# Design review: a minibinder for a CheY-like receiver domain

The target is a CheY-like response regulator receiver domain from Methanomicrobiales. Its site is a largely hydrophobic helix face, bordered by charged residues and loops.

Target sequence: MAYRILLMDDEPAICEITGILLKKLGYDPTIAVTGEEALAEYKKGRENGNPYDVIILDLTIPGGMGGREVISIIRESDPDVKVLVSSGDLSDPAIISYADYGFSGVLAKPYNKVGLDQAIKSVLSS

Starting binder, 87 residues: GKKRRRRRILAWMIELLQDYLDDILEQQEDPEIVREVVKTEDDLKIIERVVRRGDDEELRRLEWEFRRILRRIRRILRRERRRRKRR

Here is the predicted structure of the unmutated complex.
């Protein structure tokens, strides 16, 4: 069975192409384009006994709930799920001090297939 | 702004697709898949030029072309995965 990956990003091109890369790498991706959608998918997986193995959260969703808000909610009841925060702004405190925010690691934009796979494998092995 | 950020995202995504297609060409022997990949790479080169240097009208048309290319790449991925399972 393939590792289940939940990707939250509101940019259509990122969702489509990262989804293609994840499938090529042998993962099972699900896309959420809002923080609310990501939380609903996360909760559904837990309730159904089929949780996501890694969650990838875009740090900023314009006009909505971004990665910092989503991780805060997840960590209220789940200290263990592996969560990558993704951003092109590597100077943001949520990236520099990601562990303090509850993230398990960073997926820096721009990423490629190798970087994506390495980030996922790194948090799966920790 | 928004247009500059969109161009950077598109340029990044095009590079990812080019790298992915190059990987397929290095590993794939099926001439049907190879032909599709080469055609897709040629189309991506045209799109890359528009992302870097095109005016707003050319960029508007790009969205339709980009969707077409993504559909073709998904078809290539499905065929590659089916052929690996058969081997």
């Amino acid at each position: 069975m393939a590792y289940r990956i939940l990707l939250m990003d509101d940019e259509p091109a990122i969702c489509e192409i990262t989804g293609i890369l994840l499938k090529k790498l042998g993962y099972d991706p699900t896309i959420a384009v809002t923080g609310e959608e990501a939380l609903a998918e996360y909760k559904k997986g837990r309730e159904n006994g089929n949780p996501y193995d890694v969650i990838i959260l875009d740090l900023t969703i314009p006009g909505g709930m971004g990665g910092r808000e989503v991780i805060s909610i997840i960590r209220e009841s789940d200290p263990d799920v592996k969560v990558l925060v993704s951003s092109g702004d590597l100077s943001d405190p949520a990236i520099i001090s990601y562990a303090d925010y509850g993230f398990s690691g960073v997926l820096a934009k721009p990423y490629n297939k190798v970087g994506l796979d390495q980030a996922i494998k790194s948090v799966l092995s920790s | 702004g928004k247009k500059r950020r969109r161009r950077r995202i598109l340029a990044w995504m095009i590079e990812l697709l080019q790298d992915y297609l190059d990987d397929i060409l290095e590993q794939q022997e099926d001439p049907e898949i190879v032909r599709e990949v080469v055609k897709t790479e040629d189309d991506l080169k045209i799109i890359e030029r528009v992302v870097r240097r095109g005016d707003d009208e050319e960029l508007r048309r790009l969205e339709w072309e980009f969707r077409r290319i993504l559909r073709r790449i998904r078809r290539i991925l499905r065929r590659e995965r089916r052929r690996r399972k058969r081997r």

All structures and binding outcomes here are computed, not measured.

Binder helix 1 lies along target Ile14, Ile17 and Leu21 and the loop from Lys109 to Asn112, while binder helix 3 reaches target Glu16 and Lys24. Each design changes the running best, initially the starting binder, and only improvements carry forward.

## Design 1: leucine 16 to aspartate, arginine 74 to lysine

This pair greatly hurts predicted binding. Binder Leu16 rests against target Ile17, Leu21 and Asn112, and binder Arg74 pairs with target Glu16; the variant has no reliable placement. Burying a carboxylate is the likelier problem, since lysine preserves arginine's charge.

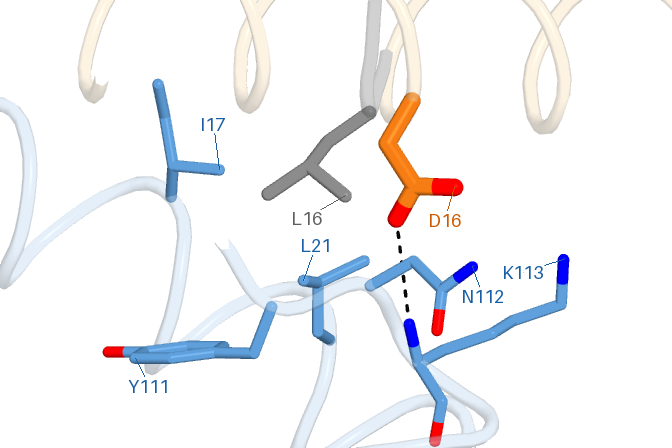
Leucine 16 (gray) to aspartate (orange), near target Ile17, Leu21 and Asn112 (blue). Here and below, any dashes link polar atoms that lie close in one sampled model; some don't hold up in repeat predictions, and the text doesn't count them.

## Design 2: tyrosine 20 to phenylalanine, lysine 45 to arginine, arginine 74 to lysine

Relative to the running best, these changes make a better predicted binder, and all carry forward. Without its hydroxyl, binder ring 20 touches target Ile20 and Leu21 as well as Lys24. Binder Lys74 keeps the salt bridge to target Glu16 and adds Ile20, while position 45 stays off the interface. Extra hydrophobic packing plausibly explains the shared gain.

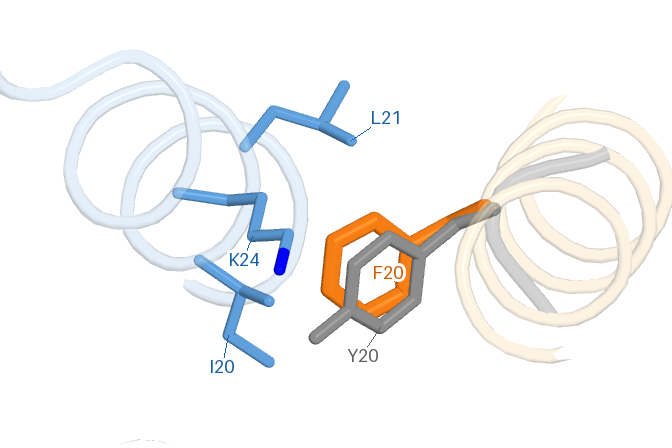
Tyrosine 20 to phenylalanine, near target Ile20, Leu21 and Lys24.

## Design 3: leucine 16 to phenylalanine, leucine 70 to phenylalanine

With both changes applied, predicted binding is sharply reduced. The two binder leucines share target Ile17, and their replacement leaves no dependable pose. Hydrophobicity is preserved, so the rigid rings may simply be too bulky.

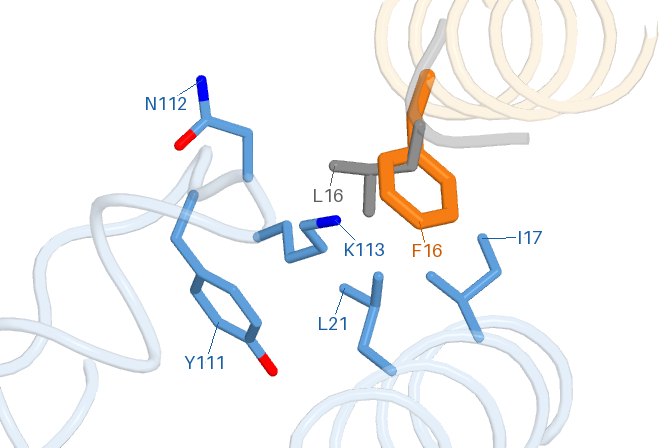
Leucine 16 to phenylalanine, beside target Ile17, Leu21 and Asn112.

## Design 4: tryptophan 12 to glutamate, aspartate 23 to serine

This pair hurts predicted binding. Binder Trp12 spans target Ile14, Lys109, Pro110 and Tyr111, hydrogen bonding to the Tyr111 backbone; glutamate reaches only Pro110. Binder Ser23 loses the salt bridge to target Lys113. The pose shifts, pairing binder Arg6 with target Asp10 but pulling binder Leu16 off target Ile17, apparently a poor exchange.

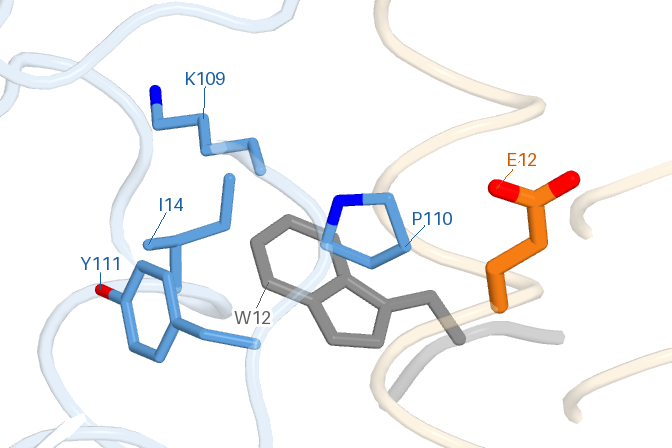
Tryptophan 12 to glutamate, near target Ile14, Pro110 and Tyr111.

## Design 5: tryptophan 12 to tyrosine, phenylalanine 66 to arginine

Against the running best, these changes make a far poorer predicted binder, with no trustworthy pose. Tyrosine may fit the target loop less well than tryptophan, and arginine brings charge where binder Phe66 met target Ile17. Either could be responsible.

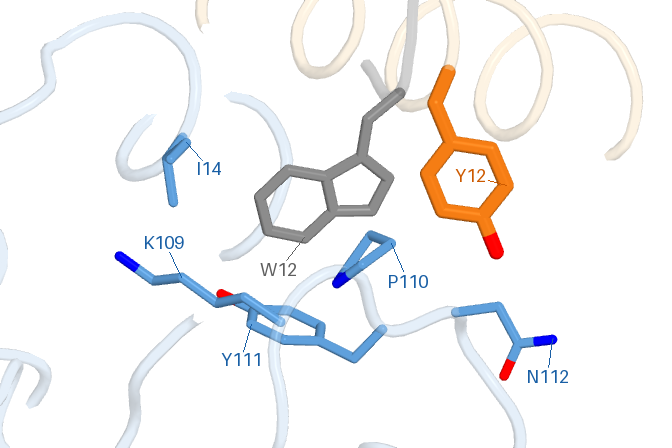
Tryptophan 12 to tyrosine, beside target Ile14, Pro110 and Tyr111.

## Design 6: tryptophan 12 to serine, aspartate 23 to phenylalanine

With these applied, binding is expected to fall steeply, and the binder's placement becomes uncertain. Serine is probably too small to cover target Ile14 and Pro110, while phenylalanine cannot keep the salt bridge to target Lys113.

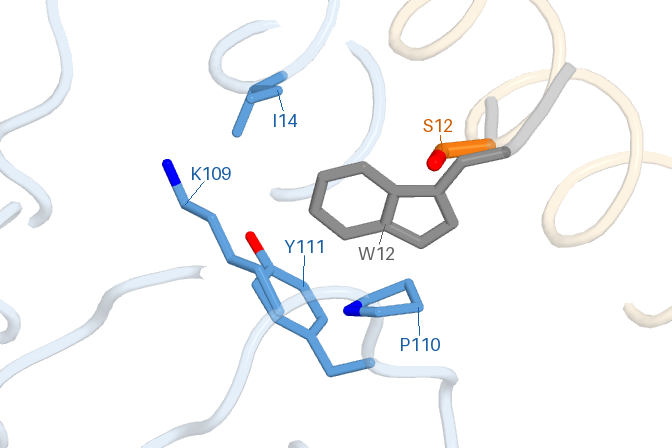
Tryptophan 12 to serine, laid onto the earlier pose, near target Ile14 and Pro110.

## Design 7: tryptophan 12 to histidine, lysine 74 to methionine

This combination badly hurts modelled binding, leaving no reliable complex. Histidine offers the target loop a smaller, more polar ring, and methionine removes the charge paired with target Glu16. Both losses may matter.

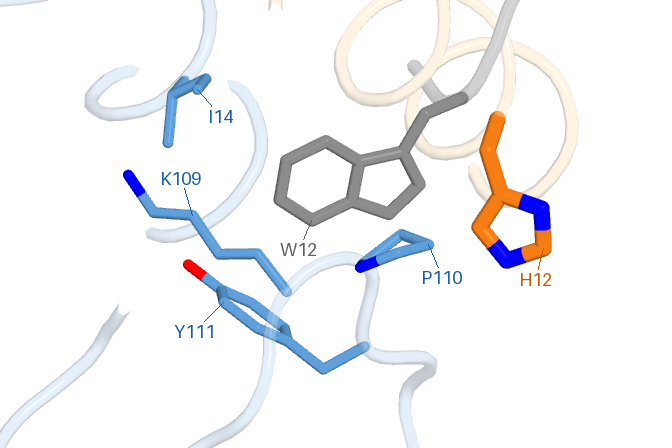
Tryptophan 12 to histidine, with target Ile14, Lys109, Pro110 and Tyr111.

## Design 8: leucine 17 to phenylalanine, phenylalanine 20 to methionine, leucine 70 to lysine

Relative to the running best, this set makes a poorer predicted binder. Binder Phe17 retains target Ile17, but binder Met20 loses target Lys24. Binder Lys70 trades its packing for a salt bridge to target Glu16, and binder Phe66 also leaves target Ile17. The charge pair seemingly cannot repay the lost hydrophobic cover.

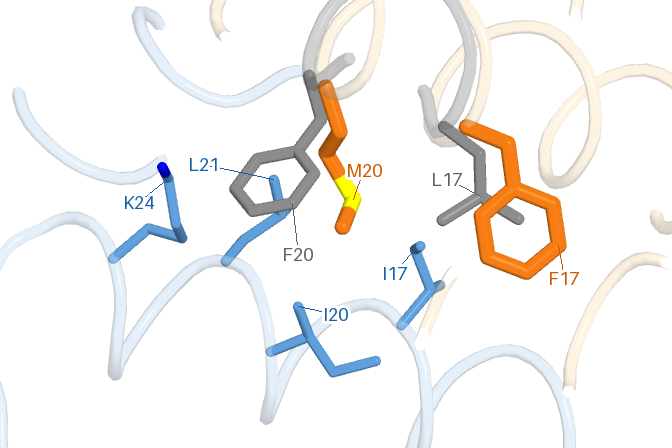
Phenylalanine 20 to methionine and leucine 17 to phenylalanine, near target Ile17, Ile20 and Lys24.

## Design 9: arginine 52 to lysine, glutamate 57 to proline, glutamate 80 to alanine

With these applied, predicted binding is roughly maintained, and the running best stands. Binder positions 52 and 57 make no lasting target contact. Alanine removes binder Glu80's salt bridge to target Lys24, suggesting that it contributes little.

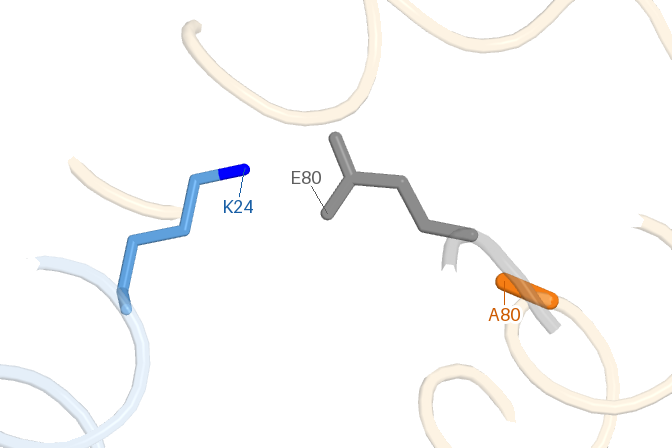
Glutamate 80 to alanine, near target Lys24.

## Design 10: aspartate 23 to methionine, glutamine 27 to glutamate

This pair helps predicted binding and carries forward. Binder Met23 gives up a salt bridge to lie against target Lys24, Leu25 and Lys113, whose carbon chains suit a flexible nonpolar partner. Binder Glu27 turns a glancing contact with target Lys24 into a salt bridge, and binder Asp19 gains a hydrogen bond to the target Lys113 backbone. Together these apparently outweigh some lost packing on target Leu21 and Ile17.

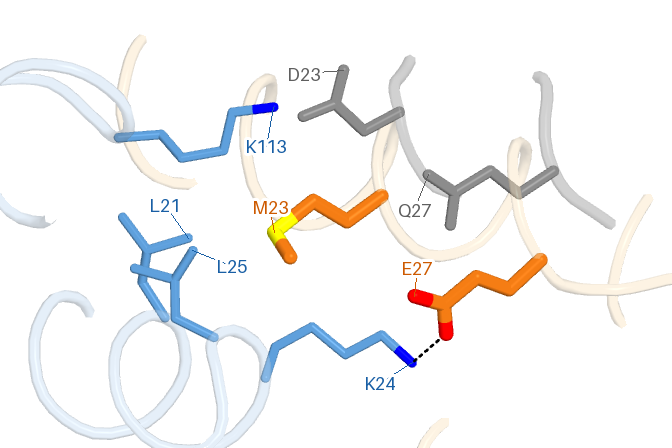
Aspartate 23 to methionine and glutamine 27 to glutamate, near target Lys24, Leu25 and Lys113.

## Design 11: glutamate 15 to lysine, leucine 16 to valine, leucine 17 to glutamate

Compared with the running best, this is a much poorer predicted binder, without a credible pose. Beforehand, binder Glu15 hydrogen bonds to target Asn112 and both leucines cover target Ile17. Shortening one and charging the other probably spoils that patch.

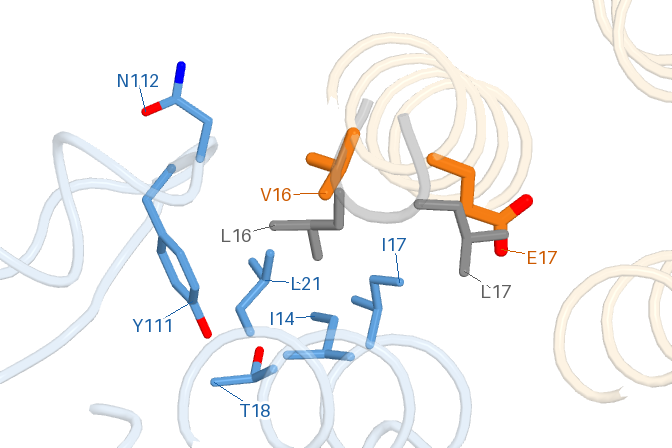
Leucine 16 to valine and leucine 17 to glutamate, near target Ile17 and Tyr111.

## Design 12: methionine 13 to glutamate, leucine 16 to serine, glutamate 27 to aspartate

With these applied, modelled binding is greatly reduced and no clear pose emerges. Binder Met13 and Leu16 cover target Ala13, Ile17 and Tyr111, a surface unlikely to welcome polar replacements. Aspartate may also fall short of target Lys24.

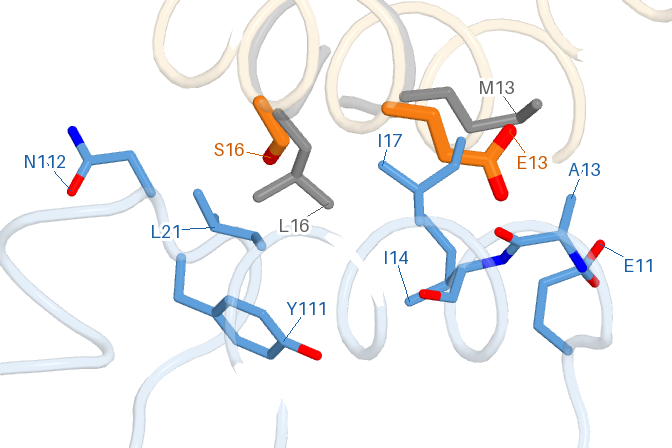
Leucine 16 to serine and methionine 13 to glutamate, laid onto the earlier pose, near target Ala13 and Ile17.

## Design 13: isoleucine 9 to leucine, aspartate 19 to isoleucine

This pair severely hurts predicted binding and leaves the placement unresolved. Binder Ile9 touches target Glu11 and Ile14, and leucine is a mild substitute. The stronger suspect is binder Ile19, whose side chain cannot hydrogen bond to the target Lys113 backbone.

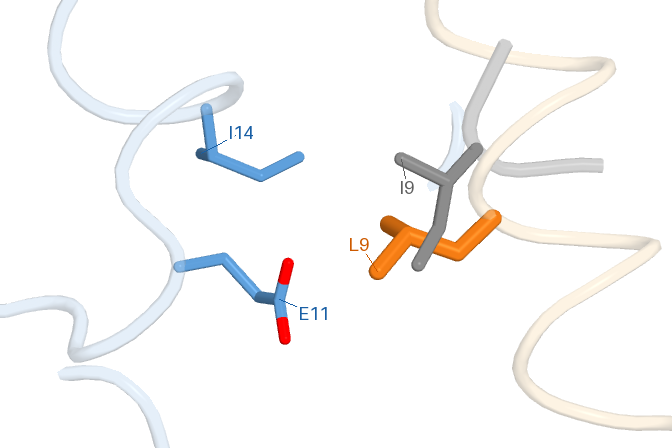
Isoleucine 9 to leucine, near target Glu11 and Ile14.

## Design 14: isoleucine 9 to valine, glutamate 27 to asparagine, glutamate 80 to tryptophan

Relative to the running best, these changes make a far poorer predicted binder. The shorter binder Val9 loses target Glu11 and Ile14. Both salt bridges to target Lys24 vanish, and binder Trp80 leaning on that lysine apparently does not compensate.

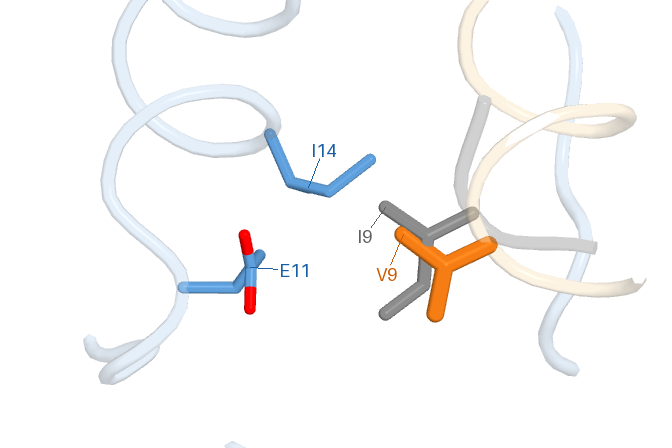
Isoleucine 9 to valine, near target Glu11 and Ile14.

## Design 15: isoleucine 9 to leucine, glutamate 15 to glycine

With both applied, expected binding is about the same, so neither is kept. Binder Leu9 retains target Glu11 and Ile14, while glycine drops a seemingly dispensable hydrogen bond to target Asn112. Tolerance of leucine here further implicates position 19 in design 13.

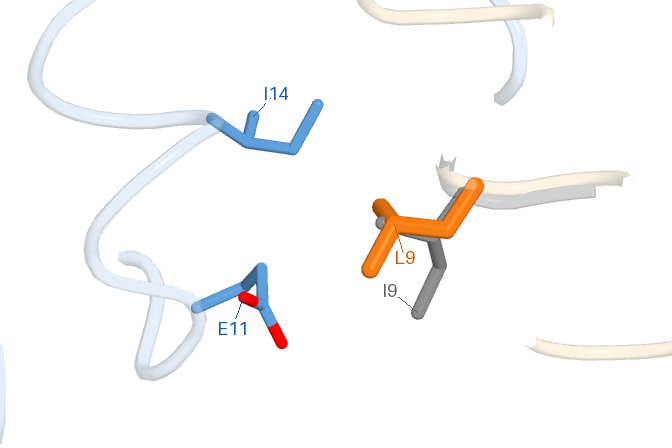
Isoleucine 9 to leucine, beside target Glu11 and Ile14.

## Design 16: alanine 11 to phenylalanine, tryptophan 12 to phenylalanine, phenylalanine 20 to leucine

This set helps predicted binding and carries forward. Binder Phe12 keeps tryptophan's packing partners without its hydrogen bond, binder Leu20 retains target Ile20 and Lys24, and position 11 stays off the interface. Binder Leu77 newly meets target Lys24, while binder Leu16 leaves target Asn112. These contacts do not clearly explain the gain.

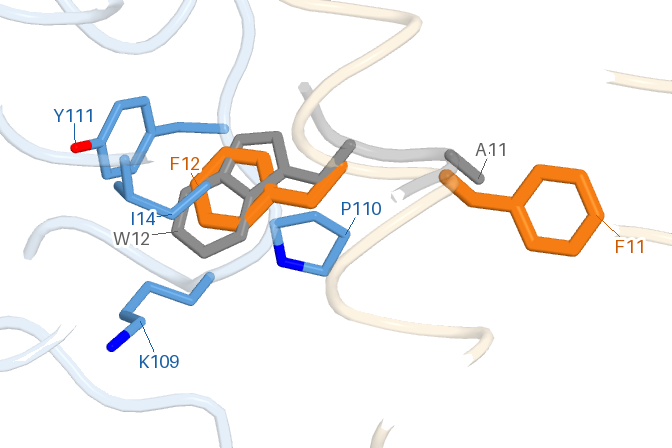
Tryptophan 12 to phenylalanine and alanine 11 to phenylalanine, with target Ile14, Pro110 and Tyr111.

## Design 17: phenylalanine 12 to tyrosine, glutamate 15 to aspartate, leucine 77 to glutamate

Against the running best, this is a far poorer predicted binder. Binder Tyr12 keeps the same partners, binder Asp15 loses target Asn112, and binder Glu77 adds a salt bridge to target Lys24. The contacts hardly account for such a drop, though burying tyrosine's hydroxyl could be costly, consistent with design 5.

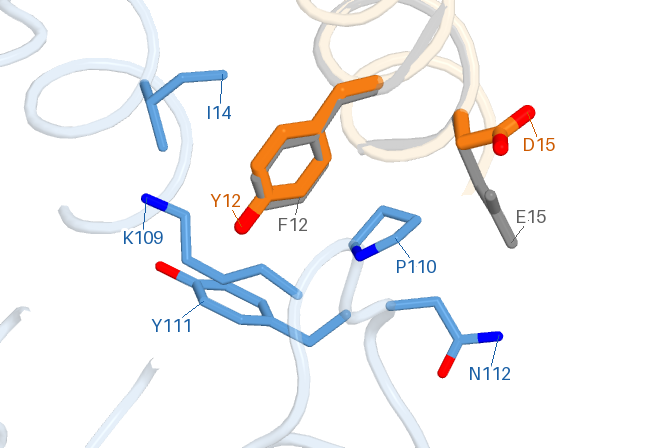
Phenylalanine 12 to tyrosine and glutamate 15 to aspartate, near target Pro110, Tyr111 and Asn112.

## Design 18: glutamate 63 to arginine, arginine 72 to serine

With these applied, predicted binding is essentially maintained, and neither is kept. Neither binder position holds a target contact before or after, which fits the result.

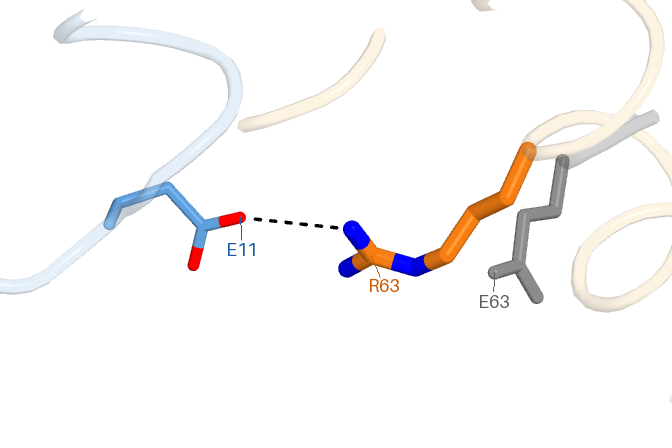
Glutamate 63 to arginine, with target Glu11.

## What the target wants from a binder

The overall best is design 16, which includes the changes from designs 2 and 10 and is predicted to bind far better than the start.

Final sequence: GKKRRRRRILFFMIELLQDLLDMILEEQEDPEIVREVVKTEDDLRIIERVVRRGDDEELRRLEWEFRRILRRIKRILRRERRRRKRR

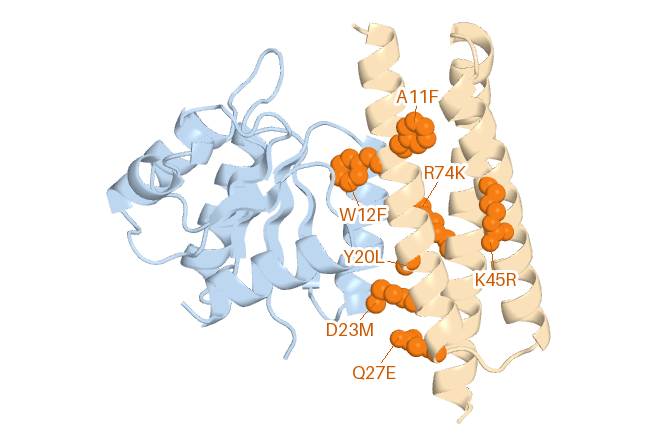
The final complex, with the target pale blue, the binder pale orange and side chains that differ from the start as orange spheres.

Because changes always come in groups, single-position preferences are inferences. The predictions favor a hydrophobic aromatic, phenylalanine or tryptophan, at binder position 12, against target Ile14 and Lys109 to Tyr111. They favor binder Met13, Leu16, Leu17 and Leu70 around target Ile17, isoleucine or leucine at binder position 9, and nonpolar side chains at binder positions 20 and 23 along target Ile20, Lys24 and Leu25.

At the rim, they favor binder Asp19 at the target Lys113 backbone, binder Glu27 opposite target Lys24, and a positive charge at binder position 74 opposite target Glu16. Binder Glu15 and Glu80 appear more expendable. They disfavor small or polar side chains, including tyrosine, at binder position 12, any tested replacement of binder Leu16, new charges around target Ile17, and leaving target Lys24 without an acidic partner.